# A minibinder against an HsdR N-terminal domain protein

The surface covered by this binder was a patchwork of helices, short strands and loops on a type I restriction enzyme HsdR N-terminal domain-containing protein from Saprospiraceae. The 79-residue starting design had three helices and met the target mainly through the third.

Target sequence: MISLQHIDLLSLQSGLKYGKDENGIAVVFDRVRRKNVRATPEEIVRQLWIIYFLENLKLNPKLIAVERSFMIQGRQRRFDLVIFDKTAKPVLLAEFKAPEVKVTQLTFDQIGHYNMELRVPYALVSNGSQHYCFVIDDEKRGFEFLTEIPLSPRNGT

Starting binder: DDEINKELRAFLKKLSKKELKKALKILKPLMKVFEKMQDLKEIFHDDDDDDDDDDIFAQAQIEFMLIYMMVQQVLNQMQ

Predicted structure:
């Protein structure tokens, strides 16, 4: 099990844009949804990842969806973030946790099952400090952990 | 804030694995306390003087969450 420890999300925190809504509730700006959202610990992890995708990987924000649902075996399943290719096919499913939540093997098994059902090759799981990216291996019916997130503008993402 | 974060990271890098793990054990319940203080403030919403207050408990929760992430990051780099 190999983590992406070279990724420093905290170095991106200056890119977070905080505010308050009309009720005084703390919010943070979401560049993908182009609106303010409630600033919970899990949401901050998601927003740091959005900054990483847009600034470090230079991905197209129009190919990123937040809290997107898919029909799987007749039921809706919602994913924290989805990245699509230029043909509008999903290529990466992401799940984010608050920093104090431990990332476990059960987490990988659950998201990997959805990747197989939806034929989505990549998954990302992160609690802000521990990050894992893996690819579905259809031949071995398993996962291979990656040392990099294999997305870039050159690859149609 | 960037200068404060650099100083905090440098301080954390001088700590042992045991000290960093103790810091995580302290920070986690503090974040929960601020979460519960937010819940209590919403339940006892019977005054209108919060116009001069920011959401101080949410801000504190987020600040401690960011410190928690930094401690975990430093701890992970010691492997």
């Amino acid at each position: 099990m190999i983590s992406l420890q070279h990724i420093d999300l905290l170095s991106l925190q200056s890119g977070l844009k905080y505010g308050k809504d009309e009720n005084g509730i703390a919010v943070v700006f979401d560049r993908v949804r182009r609106k303010n959202v409630r600033a919970t610990p899990e949401e901050i992890v998601r927003q740091l990842w959005i900054i990483y995708f847009l600034e470090n990987l230079k991905l197209n924000p129009k190919l990123i969806a937040v809290e997107r649902s898919f029909m799987i075996q007749g039921r809706q399943r919602r994913f924290d973030l989805v990245i699509f290719d230029k043909t509008a096919k999903p290529v990466l499913l992401a799940e984010f946790k608050a920093p104090e939540v431990k990332v476990t093997q059960l987490t990988f098994d659950q998201i990997g099952h959805y990747n197989m059902e939806l034929r989505v090759p990549y998954a990302l799981v992160s609690n802000g400090s521990q990050h894992y990216c893996f690819v579905i291996d259809d031949e071995k019916r398993g996962f291979e952990f990656l040392t990099e997130i294999p997305l870039s503008p050159r690859n149609g993402t | 804030d960037d200068e404060i974060n650099k100083e905090l990271r440098a301080f954390l890098k001088k700590l042992s694995k045991k000290e960093l793990k103790k810091a995580l054990k302290i920070l986690k319940p503090l974040m929960k306390v601020f979460e519960k203080m937010q819940d209590l403030k919403e339940i006892f919403h019977d005054d209108d003087d919060d116009d001069d207050d920011d959401d101080i408990f949410a801000q504190a929760q987020i600040e401690f969450m960011l410190i928690y992430m930094m401690v975990q990051q430093v701890l992970n780099q010691m492997q």

All structures, and the effect of every swap, came from computer prediction rather than measurement. Each design was built on and compared with the baseline, meaning the best design up to that point. Swaps always refer to the binder, and positions lie in its third helix unless noted.

## The target's P99 loop and the edge at D8 and L10

Design 1 made the swap Y68H, replacing a tyrosine that lay against the target's P99 and E100. Predicted affinity fell, and the binder no longer had a reliable placement. Aromatic rings stack well on proline, and the smaller, more polar histidine was probably a poor substitute.

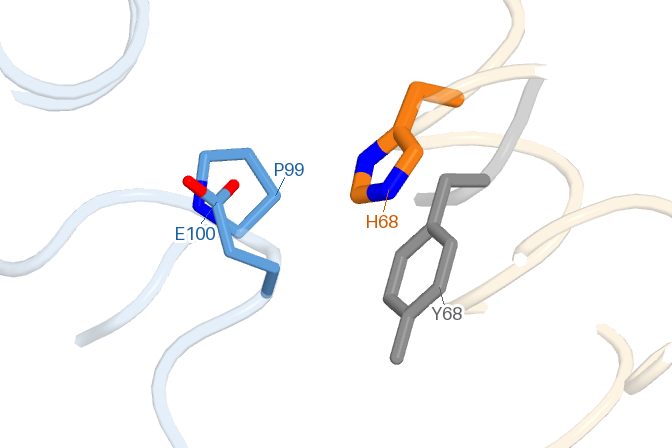
Y68H beside the target's P99 and E100, with the old side chain gray, the new one orange and target residues blue. Here and below, any dashes link polar atoms that lie close in one sampled model; only those that persist from model to model count as bonds in the text.

Design 2 combined K28R/D54N/Q73K. K28, in helix 2, had rested on the target's E100, while D54 grazed its K20 and Q73 hydrogen-bonded to its D8. The set was predicted to diminish binding. R28 stayed on the target's E100, N54 brushed G24, K73 formed a salt bridge with D8, and the binder's L66 settled on L10. These contacts did not explain the drop.

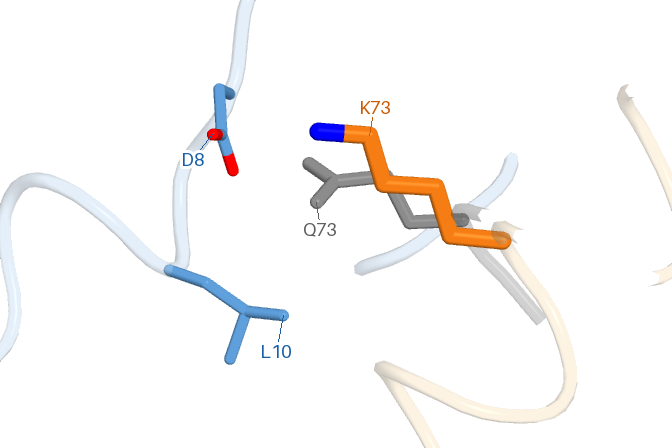
Q73K with the target's D8 and L10.

Design 3 carried R9K/M31V/Y68G. R9 in helix 1 had been in faint contact with the target's D8 and L10, as had M31 in helix 2 with E100, while Y68 covered P99 and E100. Predicted affinity fell sharply, leaving no trustworthy pose. Given design 1, losing the tyrosine was a likely cause, especially as glycine also destabilizes helices, but the other swaps may have contributed.

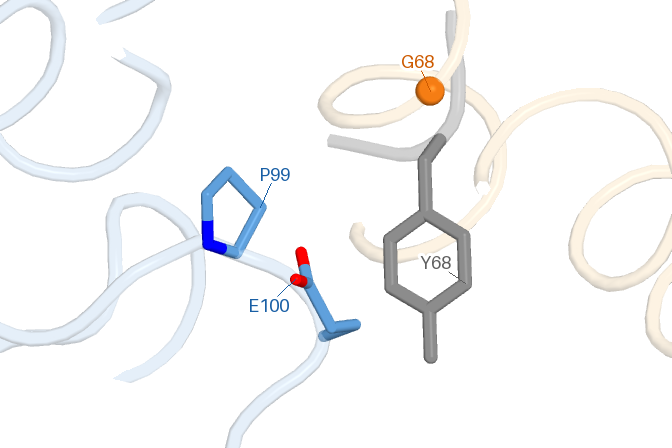
Y68G with the target's P99 and E100.

In design 4, E42L/L66F/M70D changed a helix 2 glutamate paired with the target's R38, a leucine skimming its L10, Q13, Y18 and I44, and a methionine resting on its L10. This was predicted to diminish binding greatly, and the complex could not be modelled with confidence. Removing a salt bridge, adding a bulky ring and putting a charge beside a leucine were all plausible causes.

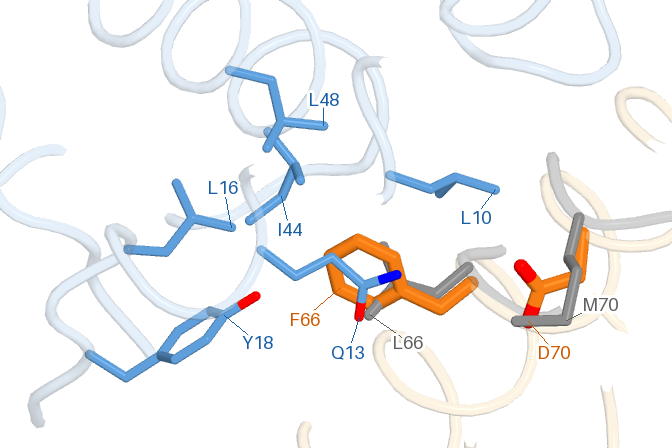
L66F and M70D among the target's L10, Q13, L16, Y18, I44 and L48.

## The target's surface around Y18, A26 and P41

Design 5, I62V, shortened a side chain that leaned on the target's Y18. Predicted affinity fell. Valine still reached that tyrosine, and the binder's N5 gained a hydrogen bond to the target's Q13. A slightly looser fit may have been responsible, though the contacts showed no clear loss.

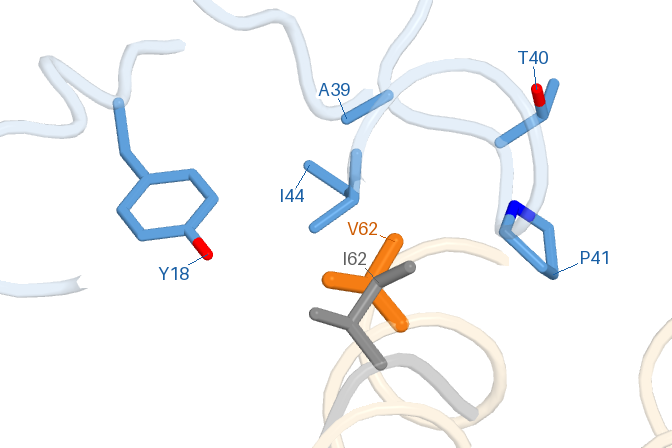
I62V with the target's Y18, A39, T40, P41 and I44.

Design 6 introduced I62E/M65A/Q73S. I62 had touched the target's Y18, M65 had spanned P41, I44 and P99, and Q73 had hydrogen-bonded to D8. A steep fall in predicted affinity followed, with no dependable pose. The swaps put a charge on a largely nonpolar surface and shortened two contacting side chains, so the damage may have been shared.

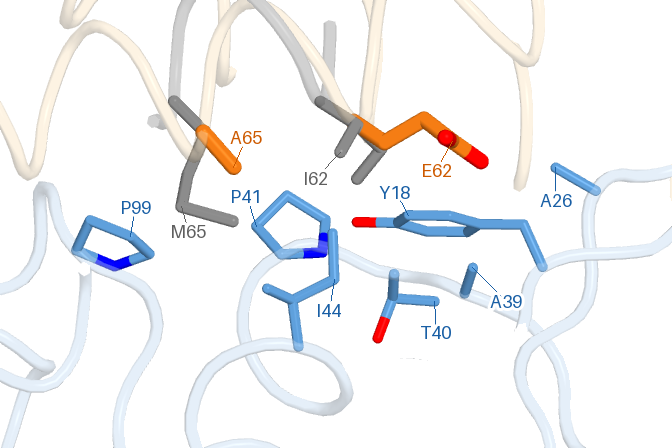
I62E and M65A with the target's Y18, A26, A39, T40, P41, I44 and P99.

Design 7 tested L66A alone, trimming the leucine that lightly touched the target's L10, Q13, Y18 and I44. The swap was predicted to diminish binding. Alanine still grazed L10 and Q13 but no longer reached Y18 or I44, suggesting that even loose nonpolar coverage was useful here.

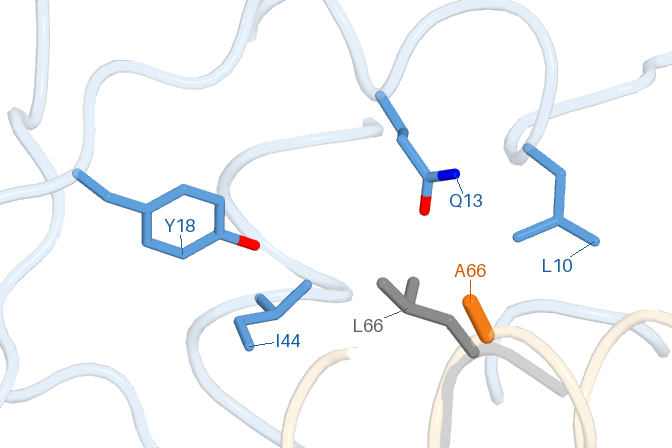
L66A with the target's L10, Q13, Y18 and I44.

In design 8, A58I enlarged an alanine that just reached the target's A26. Predicted affinity dropped, and the binder's placement became uncertain. There was probably too little room beside this strand for isoleucine.

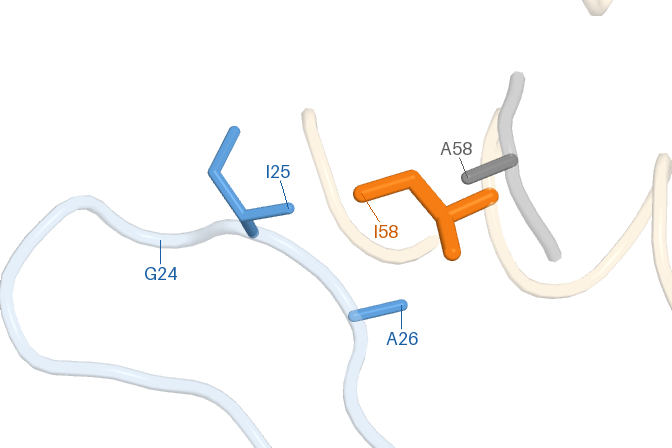
A58I next to the target's G24, I25 and A26.

Design 9 joined D2S/A58T/Q72L. D2 in helix 1 had brushed the target's S14, A58 had grazed A26, and Q72 had lain against S129. Together the swaps were predicted to diminish binding. S2 had no lasting contact, T58 pressed on the target's A26, and L72 lay on P99. The binder's H45 and D51 also picked up hydrogen bonds to the target's N23 and K20, respectively. A branched residue at 58 may again have been awkward, but its effect was not isolated.

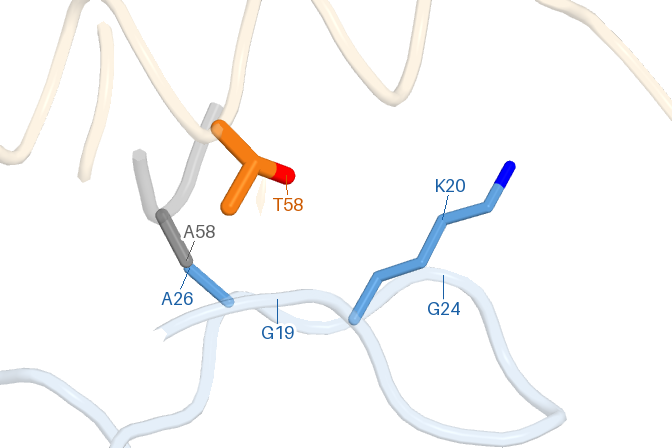
A58T with the target's G19, K20, G24 and A26, the old binder overlaid on the new pose.

Design 10 made the single swap M65I, at the methionine stretching across the target's P41, I44 and P99. Predicted affinity rose, and this became the baseline. Isoleucine kept P41 and I44 while giving up P99. Helix 2 gained contacts too: the binder's E35 made a backbone hydrogen bond with the target's R38, and the binder's Q38 lay on the target's I25 and bonded to the backbone of A26. A more compact, less flexible hydrophobic side chain may have let both helices sit more closely.

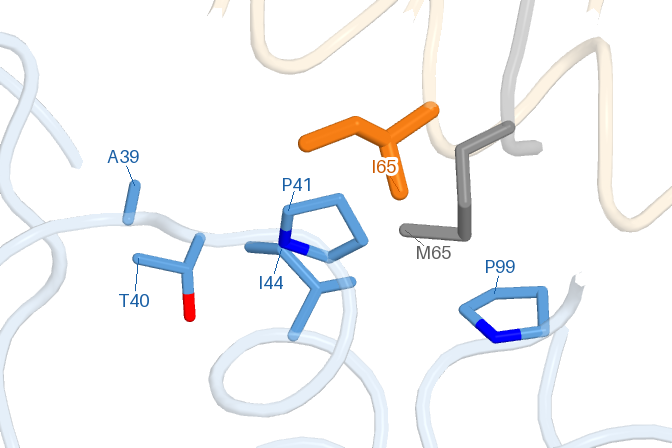
M65I with the target's A39, T40, P41, I44 and P99.

Design 11 tried I62V on this baseline, where I62 touched the target's Y18, A26 and A39. Predicted affinity held about level, and the swap was not kept. Valine retained only Y18, and the binder's Q38 stopped packing on the target's A26. The cost seen in design 5 thus seemed to depend on the surrounding interface, although valine helped in neither setting.

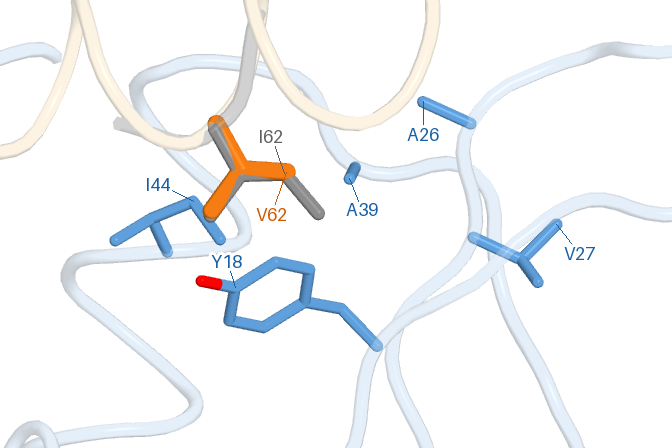
I62V with the target's Y18, A26, V27, A39 and I44.

## The target's rim and the patch between L10 and P99

Design 12, Q72K, replaced a glutamine that rested on the target's P99 and hydrogen-bonded to its backbone. Predicted binding was essentially unchanged, so the baseline stood. Lysine kept the backbone bond, and the binder's N5 gained one to the target's Q13. Either long hydrogen-bond donor appeared to serve.

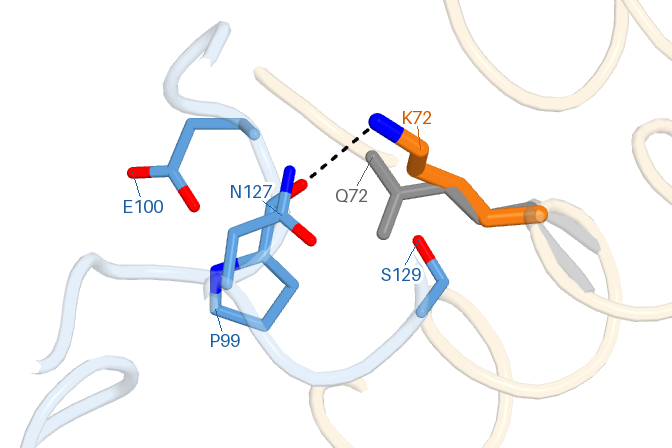
Q72K with the target's P99, E100, N127 and S129.

In design 13, Q59E added a charge at a position with no persistent target contact. This made no appreciable difference to predicted affinity and was not carried forward. Glutamate made no lasting contact either, as would fit a mostly solvent-exposed site.

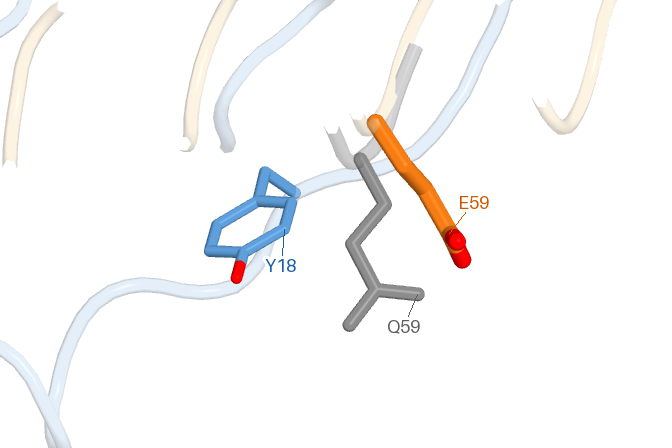
Q59E near the target's Y18.

Design 14 brought together E35R/D51M/L66W. E35 in helix 2 had touched the target's P41 and made the backbone bond with its R38, D51 had formed a salt bridge with K20, and L66 had rested on Q13. Predicted affinity fell steeply. R35 kept only P41, M51 lost contact, and W66 spread across the target's L10, Q13 and L48. The binder's Q38 came away from the target's A26, and its I62 from A39. The large ring may have wedged the binder outward, although the lost polar contacts could equally have mattered.

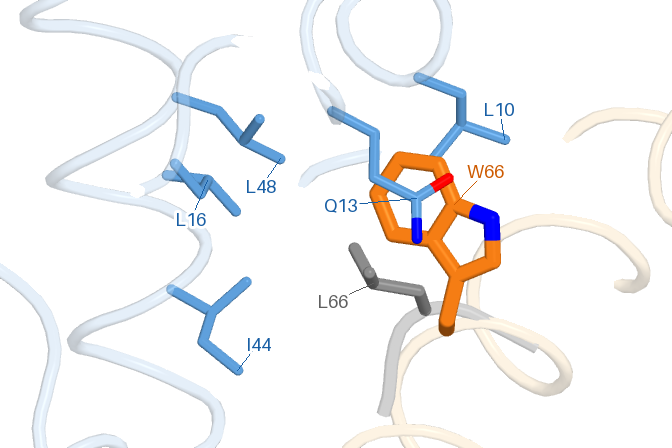
L66W among the target's L10, Q13, L16, I44 and L48.

Design 15 used N76R to lengthen a residue hydrogen-bonded to the target's S129. Predicted affinity stayed much the same, and the baseline was retained. Arginine lay against S129 and bonded to its backbone, while the binder's Q38 lost its packing on the target's A26. This edge position seemed to have room for different polar side chains.

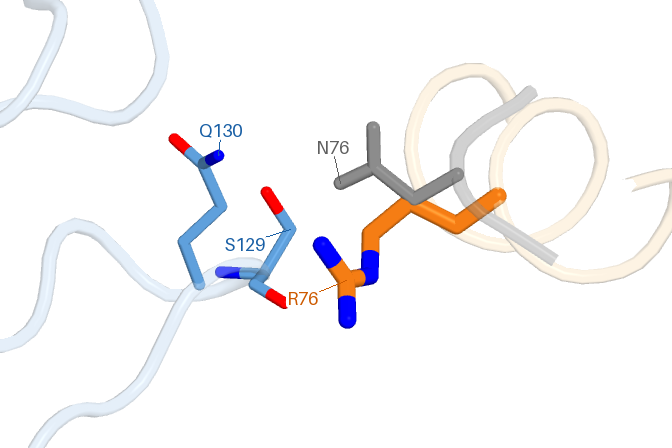
N76R with the target's S129 and Q130.

Design 16 consisted of Q59R/Q61R/N76D. Q59 had no stable partner, Q61 grazed the target's A26 and A39, and N76 bonded to its S129. The combination was predicted to diminish binding. R59 remained free, R61 hydrogen-bonded to the backbone of the target's A39, and D76 kept S129. However, the binder's E35 and Q38 lost their bonds to the target's R38 and A26. Arginine at 61 may have disturbed the seating of helix 2, but it was not tested alone.

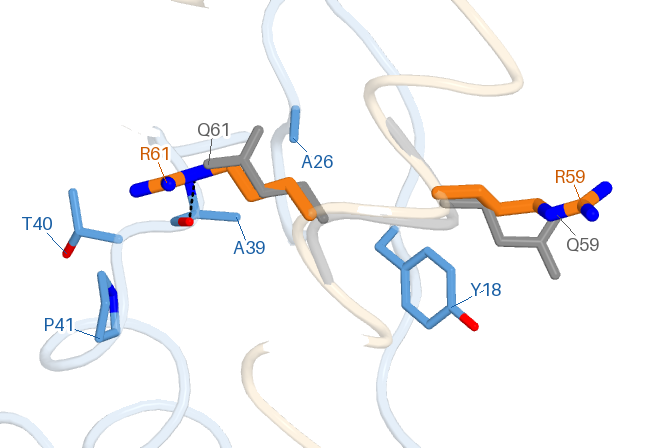
Q61R and Q59R with the target's Y18, A26, A39, T40 and P41.

Design 17 combined I43K/Q61Y/M69I. I43 in helix 2 had no regular target contact, Q61 grazed the target's A26 and A39, and M69 reached its L10, V45, L48, P99 and G128. The swaps were predicted to boost binding, and all three entered the baseline. K43 stayed clear of the target, Y61 lightly touched A26, A39, T40 and P41, and I69 kept L10, P99 and G128.

Elsewhere, the binder's R9 gained a salt bridge to the target's D8, while its I62 reached I44 and its N76 reached Q130. The binder's E35, I62 and Q73 lost contacts with the target's R38, A26 and L10, respectively. Replacing methionine with isoleucine echoed design 10 and may have tightened the fit, but no single swap could be credited.

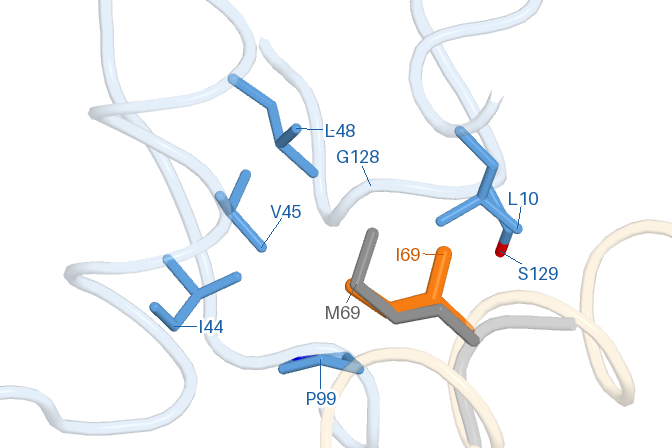
M69I with the target's L10, I44, V45, L48, P99, G128 and S129.

Design 18, E63Q, removed the charge from a side chain that skimmed the target's Y18. Predicted affinity was about the same, and the swap was left out. Glutamine formed a hydrogen bond to that tyrosine, which may have been worth little more than the bonds to water it displaced.

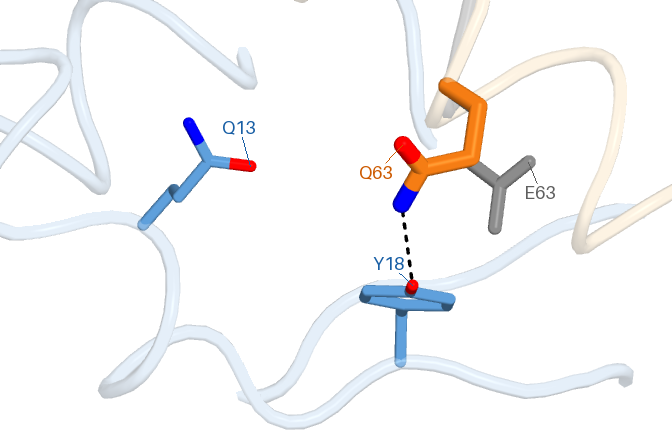
E63Q with the target's Q13 and Y18.

## The whole interface

The best design overall was design 17, which carried I43K/Q61Y/M65I/M69I relative to the start. Its predicted affinity was far higher than the starting binder's, and its interface was modelled with confidence.

Final binder: DDEINKELRAFLKKLSKKELKKALKILKPLMKVFEKMQDLKEKFHDDDDDDDDDDIFAQAYIEFILIYIMVQQVLNQMQ

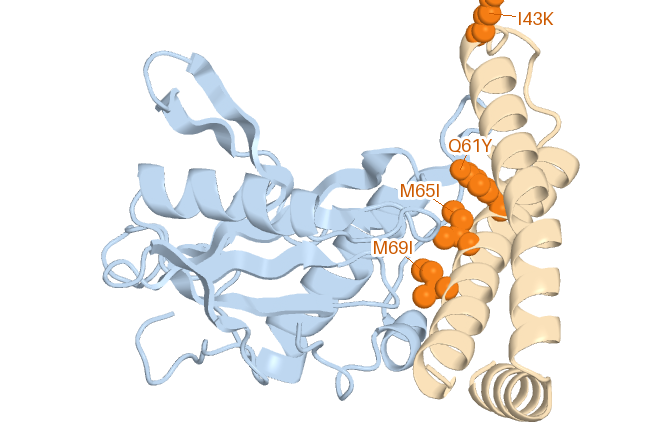
The final complex, with the target pale blue, the binder pale orange and side chains that differ from the start as orange spheres.

The predictions favored a row of medium-sized hydrophobic side chains along helix 3. The binder's I62 covered the target's Y18, A39 and I44, I65 covered P41 and I44, and I69 covered L10, P99 and G128. Beside them, the binder's L66 lay on the target's Q13 and L16, and M70 on L10. Isoleucine at 65 was the only gain traced to a single swap. The predictions also favored tyrosine at 68, against the target's P99 and E100, and a small alanine at 58, against its A26.

Polar contacts bordered this core. The binder's R9 and Q73 engaged the target's D8, its D39 and E42 paired with R38, and its D51 and D55 paired with K20. The binder's Q38 bonded to the backbone of the target's A26 and A39, a site that several lower-ranked designs loosened. Positions 72 and 76 suited hydrogen-bond donors facing the target's P99 and S129, with more than one choice tolerated.

The predictions argued against shrinking the side chain at 66 or 68 and against enlarging it at 58. Large aromatics at 66 and acidic residues at 62 or 70 were also suspect, though they appeared only alongside other swaps. A new hydrogen bond or salt bridge at the rim was not, by itself, a sign of higher predicted affinity.